User: What is the target, and where does the binder sit?

Reply: The target is uS4, a protein of the small ribosomal subunit. The site spans helices and loops rich in arginine and lysine, with some exposed hydrophobic side chains. All structures and binding effects here are computed, and none has been tested experimentally.

User: Here are the sequences.

Target: MLKMKRQKKKFERPKRPWDKVRIEEEKKLTQNYGLRRKKEIWRAESILRNYRRLARELAAKRDKEKEKILLDKLFKMGLIKKDADLDDVLALTVENILDRRLQTLVFKKGLARTVKLSRQYIVHGHITFEGRKMRWPSMLVPLGGEEKISFYEKSKIKGVKS

Starting 79-residue minibinder: QEERERRRLRNRLIHERQRASIIEQYRRMAREYIAKIDASLDPFWRRIYEQELRLFQEEVADILEDLEEELEELEEEEQ

Folding the sequences together gives this model.
Amino acid sequence: MLKMKRQKKKFERPKRPWDKVRIEEEKKLTQNYGLRRKKEIWRAESILRNYRRLARELAAKRDKEKEKILLDKLFKMGLIKKDADLDDVLALTVENILDRRLQTLVFKKGLARTVKLSRQYIVHGHITFEGRKMRWPSMLVPLGGEEKISFYEKSKIKGVKS
Amino acid sequence: QEERERRRLRNRLIHERQRASIIEQYRRMAREYIAKIDASLDPFWRRIYEQELRLFQEEVADILEDLEEELEELEEEEQ
């Protein structure tokens, strides 16, 4: 039998002046990308830290075979260009990750008038990816996958185009 | 009064169906991540996929909480 677990408070707002700059940056990101929780920013930052760490380890080892595998993966994720190198991985920003979210692309395609409405459409099952309902706003859409995003055929909500 | 109660029941049924659909999609995607982890011979990639699964599991809880909050707001409006 699984125990029910209360959500624990993990982090508080920073209390120092340099933390004020970070608080304002996080506020802009949540507003611009329609995020509900700062954890969504921290998750994107965690993804970025993992790829940066891997890039540094591969540069130190001079392992060109694994370097090519990493670069190919990040290119297919739409995060770097085809001719990128490991320095380009180190230069990635959290905005690069957030730009590839299904939520962001549904808004940019004009299927939703705002990023917040985009999130609601996705969670409520009005958006398909590759012909299947996708209820995950944070899904990272691979390069070229933008064209595979559409309304669910039986949705009562009609798309809004800009 | 009767119309309010019908709307409350409808909202709860819709909520339950959405919740069930999200849980089913989570199970399918989690199985796909687990398959990637099991197939990974390189410890670097295995650790990346494991981290992605953990982040994914945390997001499920957040999405379900959002739906619960939406239902609570609808029920308050019906009061």

The first step is Glu59Gln/Asp62Gln. What happens?

Reply: Binder Glu59 lies against target Arg43 and hydrogen-bonds to Ser138, while binder Asp62 forms salt bridges with target Arg37, Lys39 and Arg43. Predicted affinity decreases sharply. The glutamines still touch the target, but those bonds disappear and the binder shifts, probably because neutral amides cannot balance this positive patch.

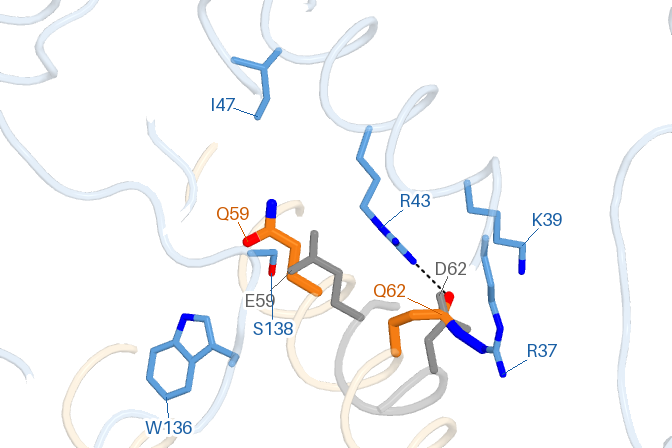
Glu59Gln/Asp62Gln near target Arg37, Lys39, Arg43 and Ser138, with old side chains gray, new ones orange and target residues blue. The close-ups each come from a single predicted structure, whose polar contacts are dashed; the discussion ignores those that don't recur across predictions.

User: What about Leu55Ile/Glu69Asn?

Reply: Binder Leu55 rests against target Arg43 and Ile47, and binder Glu69 pairs with target Arg36. The modelled interface improves, making this the parent. Ile55 keeps the same partners, Asn69 has no consistent contact, and binder Ile48 and Gln51 gain contacts nearby. The helix may settle more snugly, though neither substitution can be credited alone.

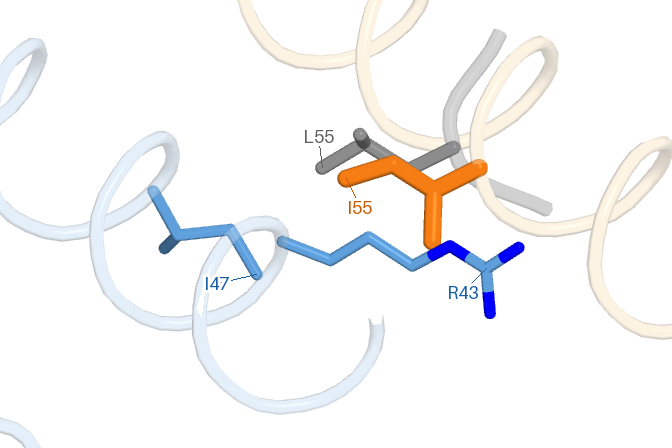
Leu55Ile beside target Arg43 and Ile47.

User: And Tyr49Trp/Asp62Gln?

Reply: Binder Tyr49 grazes target Lys73, while Asp62 bridges the basic cluster around target Arg37. This scores far below the parent. Trp49 remains peripheral, and Gln62 touches Arg37 without any salt bridge. Both sharp declines share Asp62Gln, suggesting that its lost charge matters.

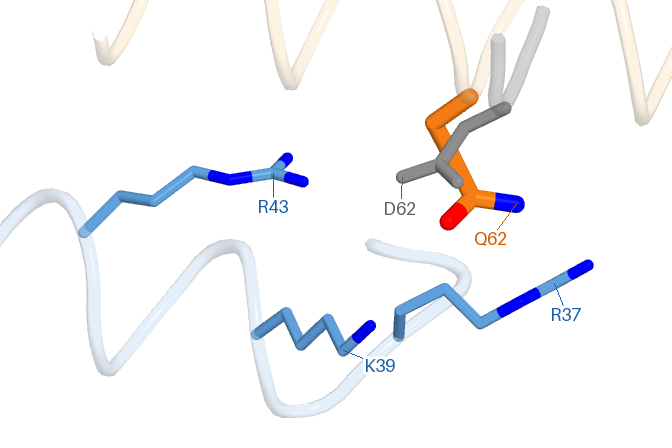
Asp62Gln beside target Arg37, Lys39 and Arg43.

User: How does Gln18Ile/Glu70Ile fare?

Reply: Binder Gln18 and Glu70 both hydrogen-bond to target His124. Predicted affinity is much lower. Ile18 still touches the histidine, but Ile70 loses contact. Neither side chain can form hydrogen bonds, so His124 probably needs a polar partner.

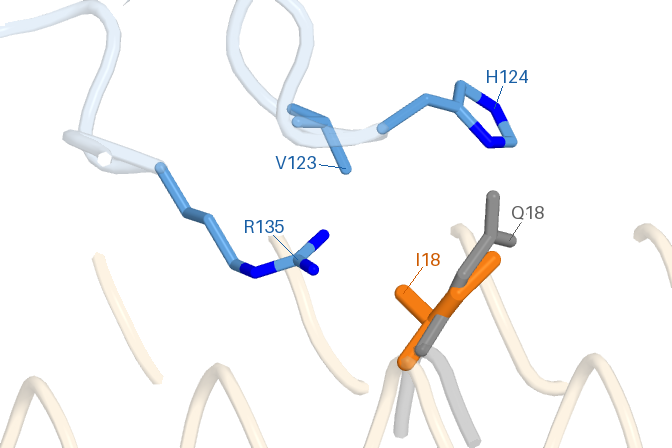
Gln18Ile near target Val123, His124 and Arg135.

User: What does Arg28Gln/Glu59Asn do?

Reply: Binder Arg28 sits near the similarly charged target Arg132, and Glu59 contacts target Arg43 and Ser138. Predicted affinity is essentially unchanged, so the parent stays. Gln28 only brushes Arg132, while Asn59 hydrogen-bonds to Arg43 and Ser138. Position 59 apparently can do without a negative charge.

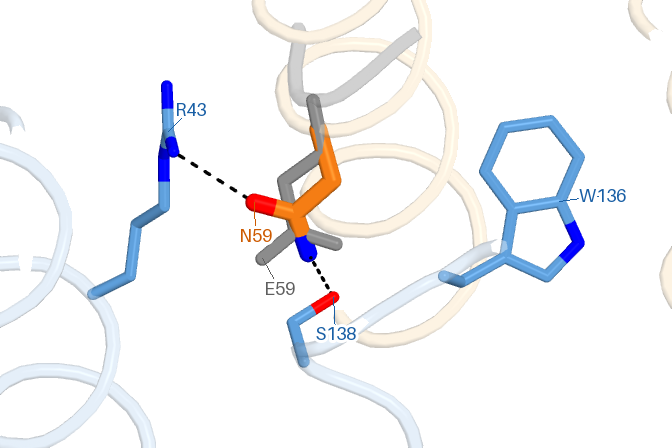
Glu59Asn beside target Arg43, Trp136 and Ser138.

User: And Tyr49Trp/Ile55Tyr?

Reply: Binder Tyr49 skims target Lys73, and Ile55 lies against target Arg43 and Ile47. This scores level with the parent and is not kept. Tyr55 trades Ile47 for a hydrogen bond to target Ser46, perhaps an even exchange. Trp49 stays marginal, and its tolerance here further implicates Asp62Gln in the earlier decline.

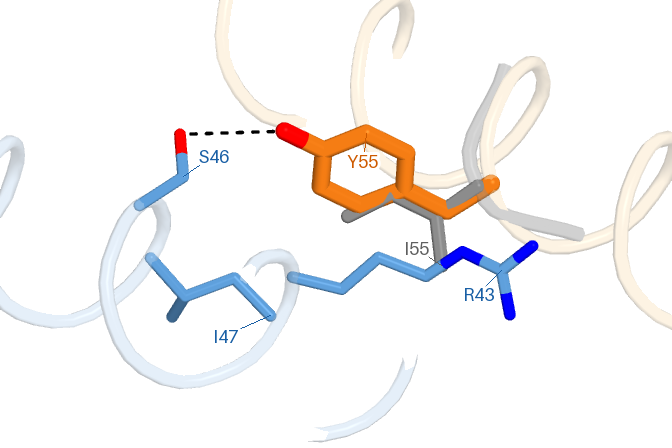
Ile55Tyr beside target Arg43, Ser46 and Ile47.

User: What comes of Tyr26Phe/Arg28Ile?

Reply: Binder Tyr26 leans on target Trp136, and Arg28 neighbours target Arg132. The modelled interface holds steady, leaving the parent in place. Phe26 only grazes Trp136, and Ile28 has no lasting partner. Removing the apparent repulsion at position 28 again brings no evident benefit.

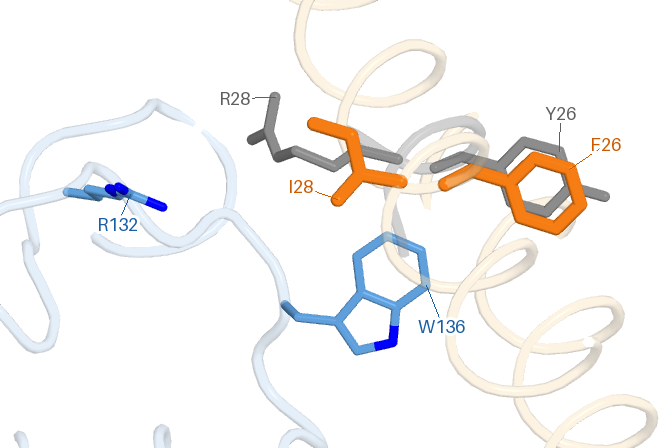
Tyr26Phe/Arg28Ile near target Arg132 and Trp136.

User: How about Arg47Phe/Glu70Thr?

Reply: Binder Arg47 is close to target Arg53, another positive charge, while binder Glu70 hydrogen-bonds to target His124. Predicted affinity decreases. Phe47 just brushes target Asn50 and Arg53, Thr70 loses the histidine, and binder Gln51 loses its hydrogen bonds. Threonine may be too short to reach His124, though either substitution could be responsible.

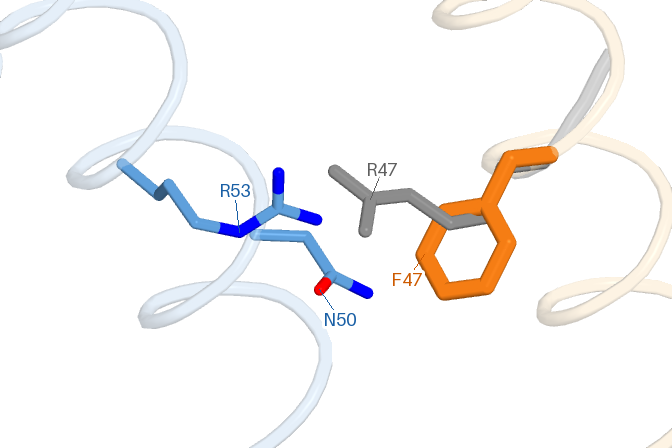
Arg47Phe near target Asn50 and Arg53.

User: And Phe44Tyr/Leu67Val?

Reply: Binder Phe44 touches target Leu54, and binder Leu67 touches target Val123. Predicted affinity stays about the same, and so does the parent. Tyr44 keeps Leu54 and adds a hydrogen bond to target Glu57, while the shorter Val67 hardly reaches Val123. These changes may offset each other, or both may matter little.

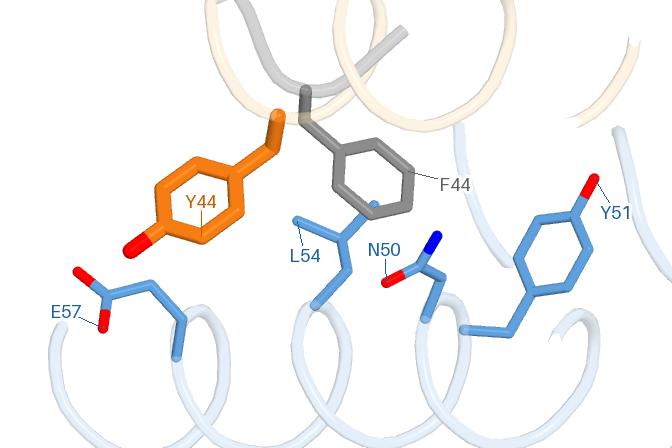
Phe44Tyr near target Asn50, Tyr51, Leu54 and Glu57.

User: What happens with Gln25Ile/Glu59Arg?

Reply: Binder Gln25 hydrogen-bonds to the backbone of target Lys133 and Arg135 and touches Trp136. Binder Glu59 contacts target Arg43 and Ser138. Predicted affinity decreases steeply. The binder cannot be placed reliably, so its new contacts are unknown. Arg59 might repel Arg43, and isoleucine cannot supply glutamine's hydrogen bonds.

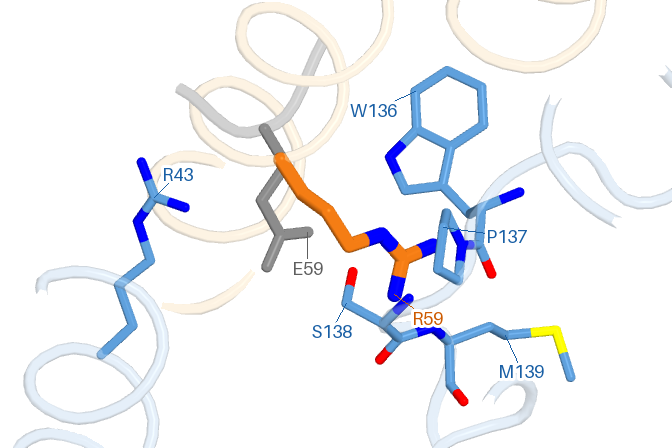
Glu59Arg, overlaid on the parent's pose, near target Arg43, Trp136 and Ser138.

User: What about Gln18Asp/Ile22Thr?

Reply: Binder Gln18 hydrogen-bonds to target His124, and Ile22 lies against target Arg135 and Trp136. Predicted affinity is higher, and this becomes the parent. Asp18 keeps the histidine bond and adds a salt bridge to Arg135, while Thr22 only skims that arginine. The new charge pair plausibly outweighs the lost packing, although the substitutions are not tested separately.

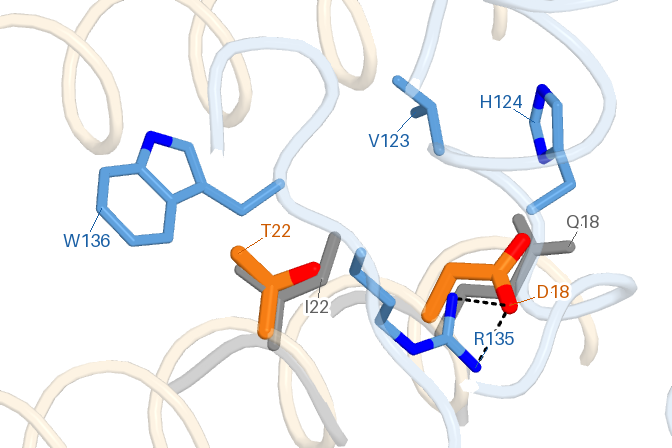
Gln18Asp/Ile22Thr near target His124, Arg135 and Trp136.

User: And Tyr33His/Leu64Asp?

Reply: Binder Tyr33 grazes target Trp136, and binder Leu64 has no regular target partner. The modelled interface deteriorates markedly. Neither new residue makes a consistent contact, so the interface offers little explanation. Aspartate in place of leucine might destabilize the binder's own helices.

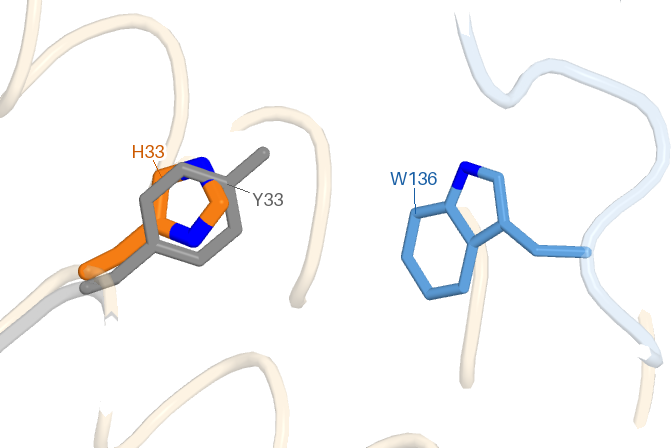
Tyr33His near target Trp136.

User: How does Gln25Thr/Gln51Tyr do?

Reply: Binder Gln25 hydrogen-bonds to the backbone of target Arg135, and binder Gln51 to target Ser46 and Asn50. It scores far below the parent. Thr25 merely brushes target Lys133. Binder Tyr51 keeps the Ser46 bond and touches target Ile47, but loses Asn50, and neighbouring packing loosens. Threonine may be too short, or tyrosine too bulky.

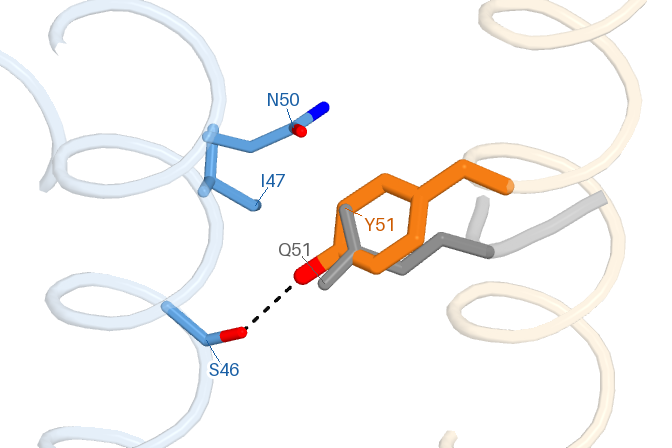
Gln51Tyr beside target Ser46, Ile47 and Asn50.

User: What about Phe44Asp/Trp45Glu?

Reply: Binder Phe44 touches target Leu54 and Glu57, and Trp45 nestles among target Tyr51, Leu54, Ile69, Leu70 and Lys73. Predicted affinity hardly moves, and the parent is retained. Asp44 still touches Leu54, close to the negative Glu57, while Glu45 loses the tryptophan's contacts. The contacts don't explain this tolerance, though the aromatic patch may contribute less than it appears to.

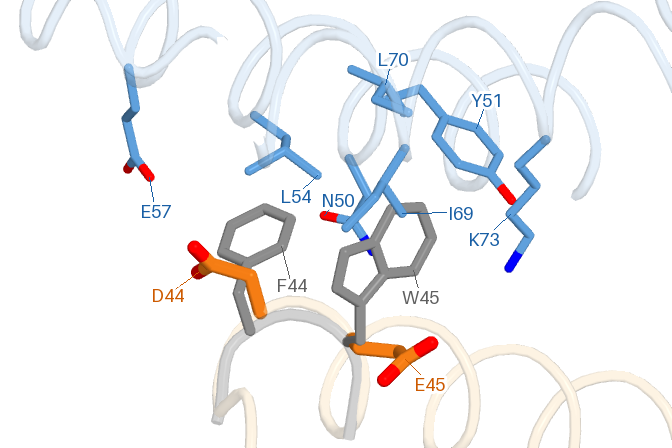
Phe44Asp/Trp45Glu near target Tyr51, Leu54, Glu57, Ile69, Leu70 and Lys73.

User: And Arg28Lys/Asp66Tyr?

Reply: Binder Arg28 is near target Arg132, and binder Asp66 forms salt bridges with target Arg36 and Arg37. Predicted affinity is far lower. Lys28 keeps the same charge. Tyr66 touches target Arg36 and Val123 without salt bridges, and binder Asp62 loses some contact with Arg37. Since position 28 tolerates other substitutions, Asp66Tyr is the likelier cause.

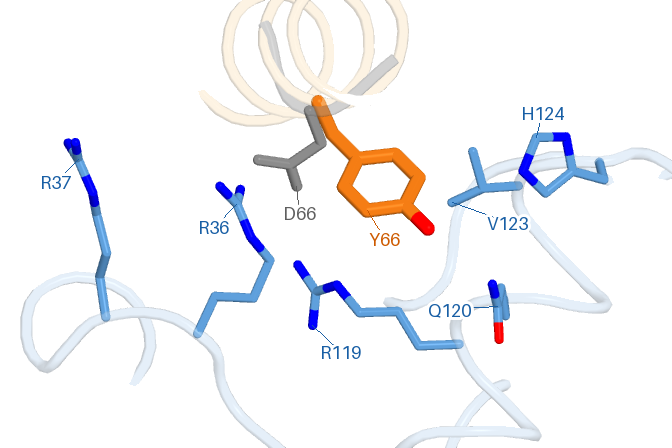
Asp66Tyr near target Arg36, Arg37, Arg119 and Val123.

User: What does Ser21Asp/Gln25Met do?

Reply: Binder Ser21 and Gln25 both hydrogen-bond to target Arg135, the glutamine to its backbone. Predicted affinity increases, giving a new parent. Asp21 forms a salt bridge with Arg135, and Met25 lies along Arg135 and Trp136. Either could help. The backbone bond seems dispensable, and long, unbranched side chains may suit position 25 better than isoleucine or threonine.

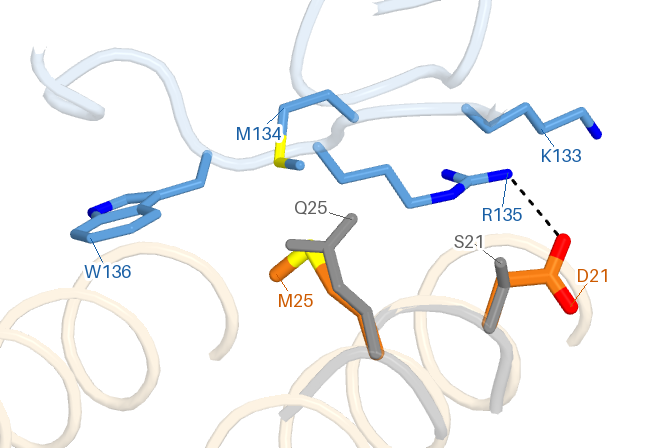
Ser21Asp/Gln25Met near target Lys133, Met134, Arg135 and Trp136.

User: And Tyr26Ala/Ile63Val?

Reply: Binder Tyr26 now has no consistent target contact, while Ile63 fits against target Val123, Trp136 and Pro137. The modelled interface deteriorates. Ala26 touches Trp136, but Val63 loses Pro137. Both residues are smaller, so they may leave gaps at the interface or within the binder.

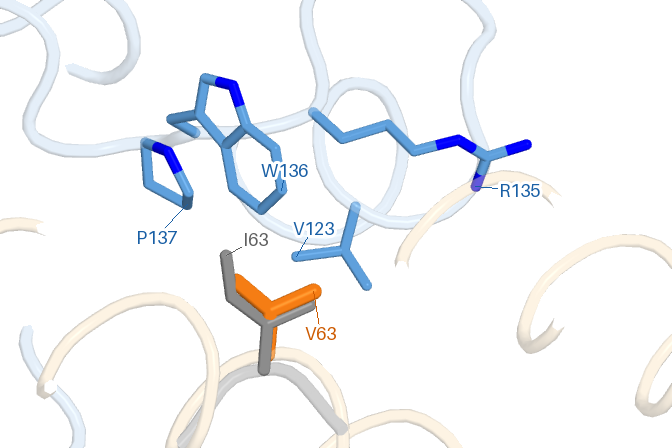
Ile63Val beside target Val123, Trp136 and Pro137.

User: Which design is best overall?

Reply: The one carrying Gln18Asp/Ser21Asp/Ile22Thr/Gln25Met/Leu55Ile/Glu69Asn. Its predicted affinity is far higher than the start's, and its interface is modelled with confidence.

Final sequence: QEERERRRLRNRLIHERDRADTIEMYRRMAREYIAKIDASLDPFWRRIYEQELRIFQEEVADILEDLENELEELEEEEQ

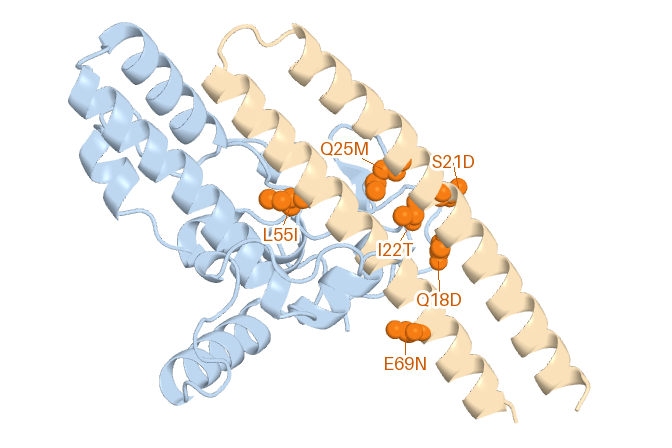
The final complex, with the target pale blue, the binder pale orange and side chains that differ from the start as orange spheres.

User: So what does this target want from a binder?

Reply: The predictions chiefly favor well-placed acidic side chains: binder Asp62 and Asp66 against target Arg36, Arg37 and Arg43, and binder Asp18 and Asp21 against target Arg135. Target His124 appears to want hydrogen bonds from binder Asp18 and Glu70. Binder Met25 and Ile63 supply hydrophobic contact around target Trp136, while binder Gln51 bonds to target Ser46 and Asn50, with Ile55 packed alongside. Binder position 59 accepts glutamate or asparagine, and positions 28, 44, 45 and 49 look permissive.

Because substitutions come in pairs, individual effects remain inferences. Still, the predictions argue against neutralizing binder positions 62 or 66, placing arginine at 59, removing the His124 hydrogen bonds, putting isoleucine or threonine at 25, or shrinking or charging hydrophobic residues such as Ile63 and Leu64.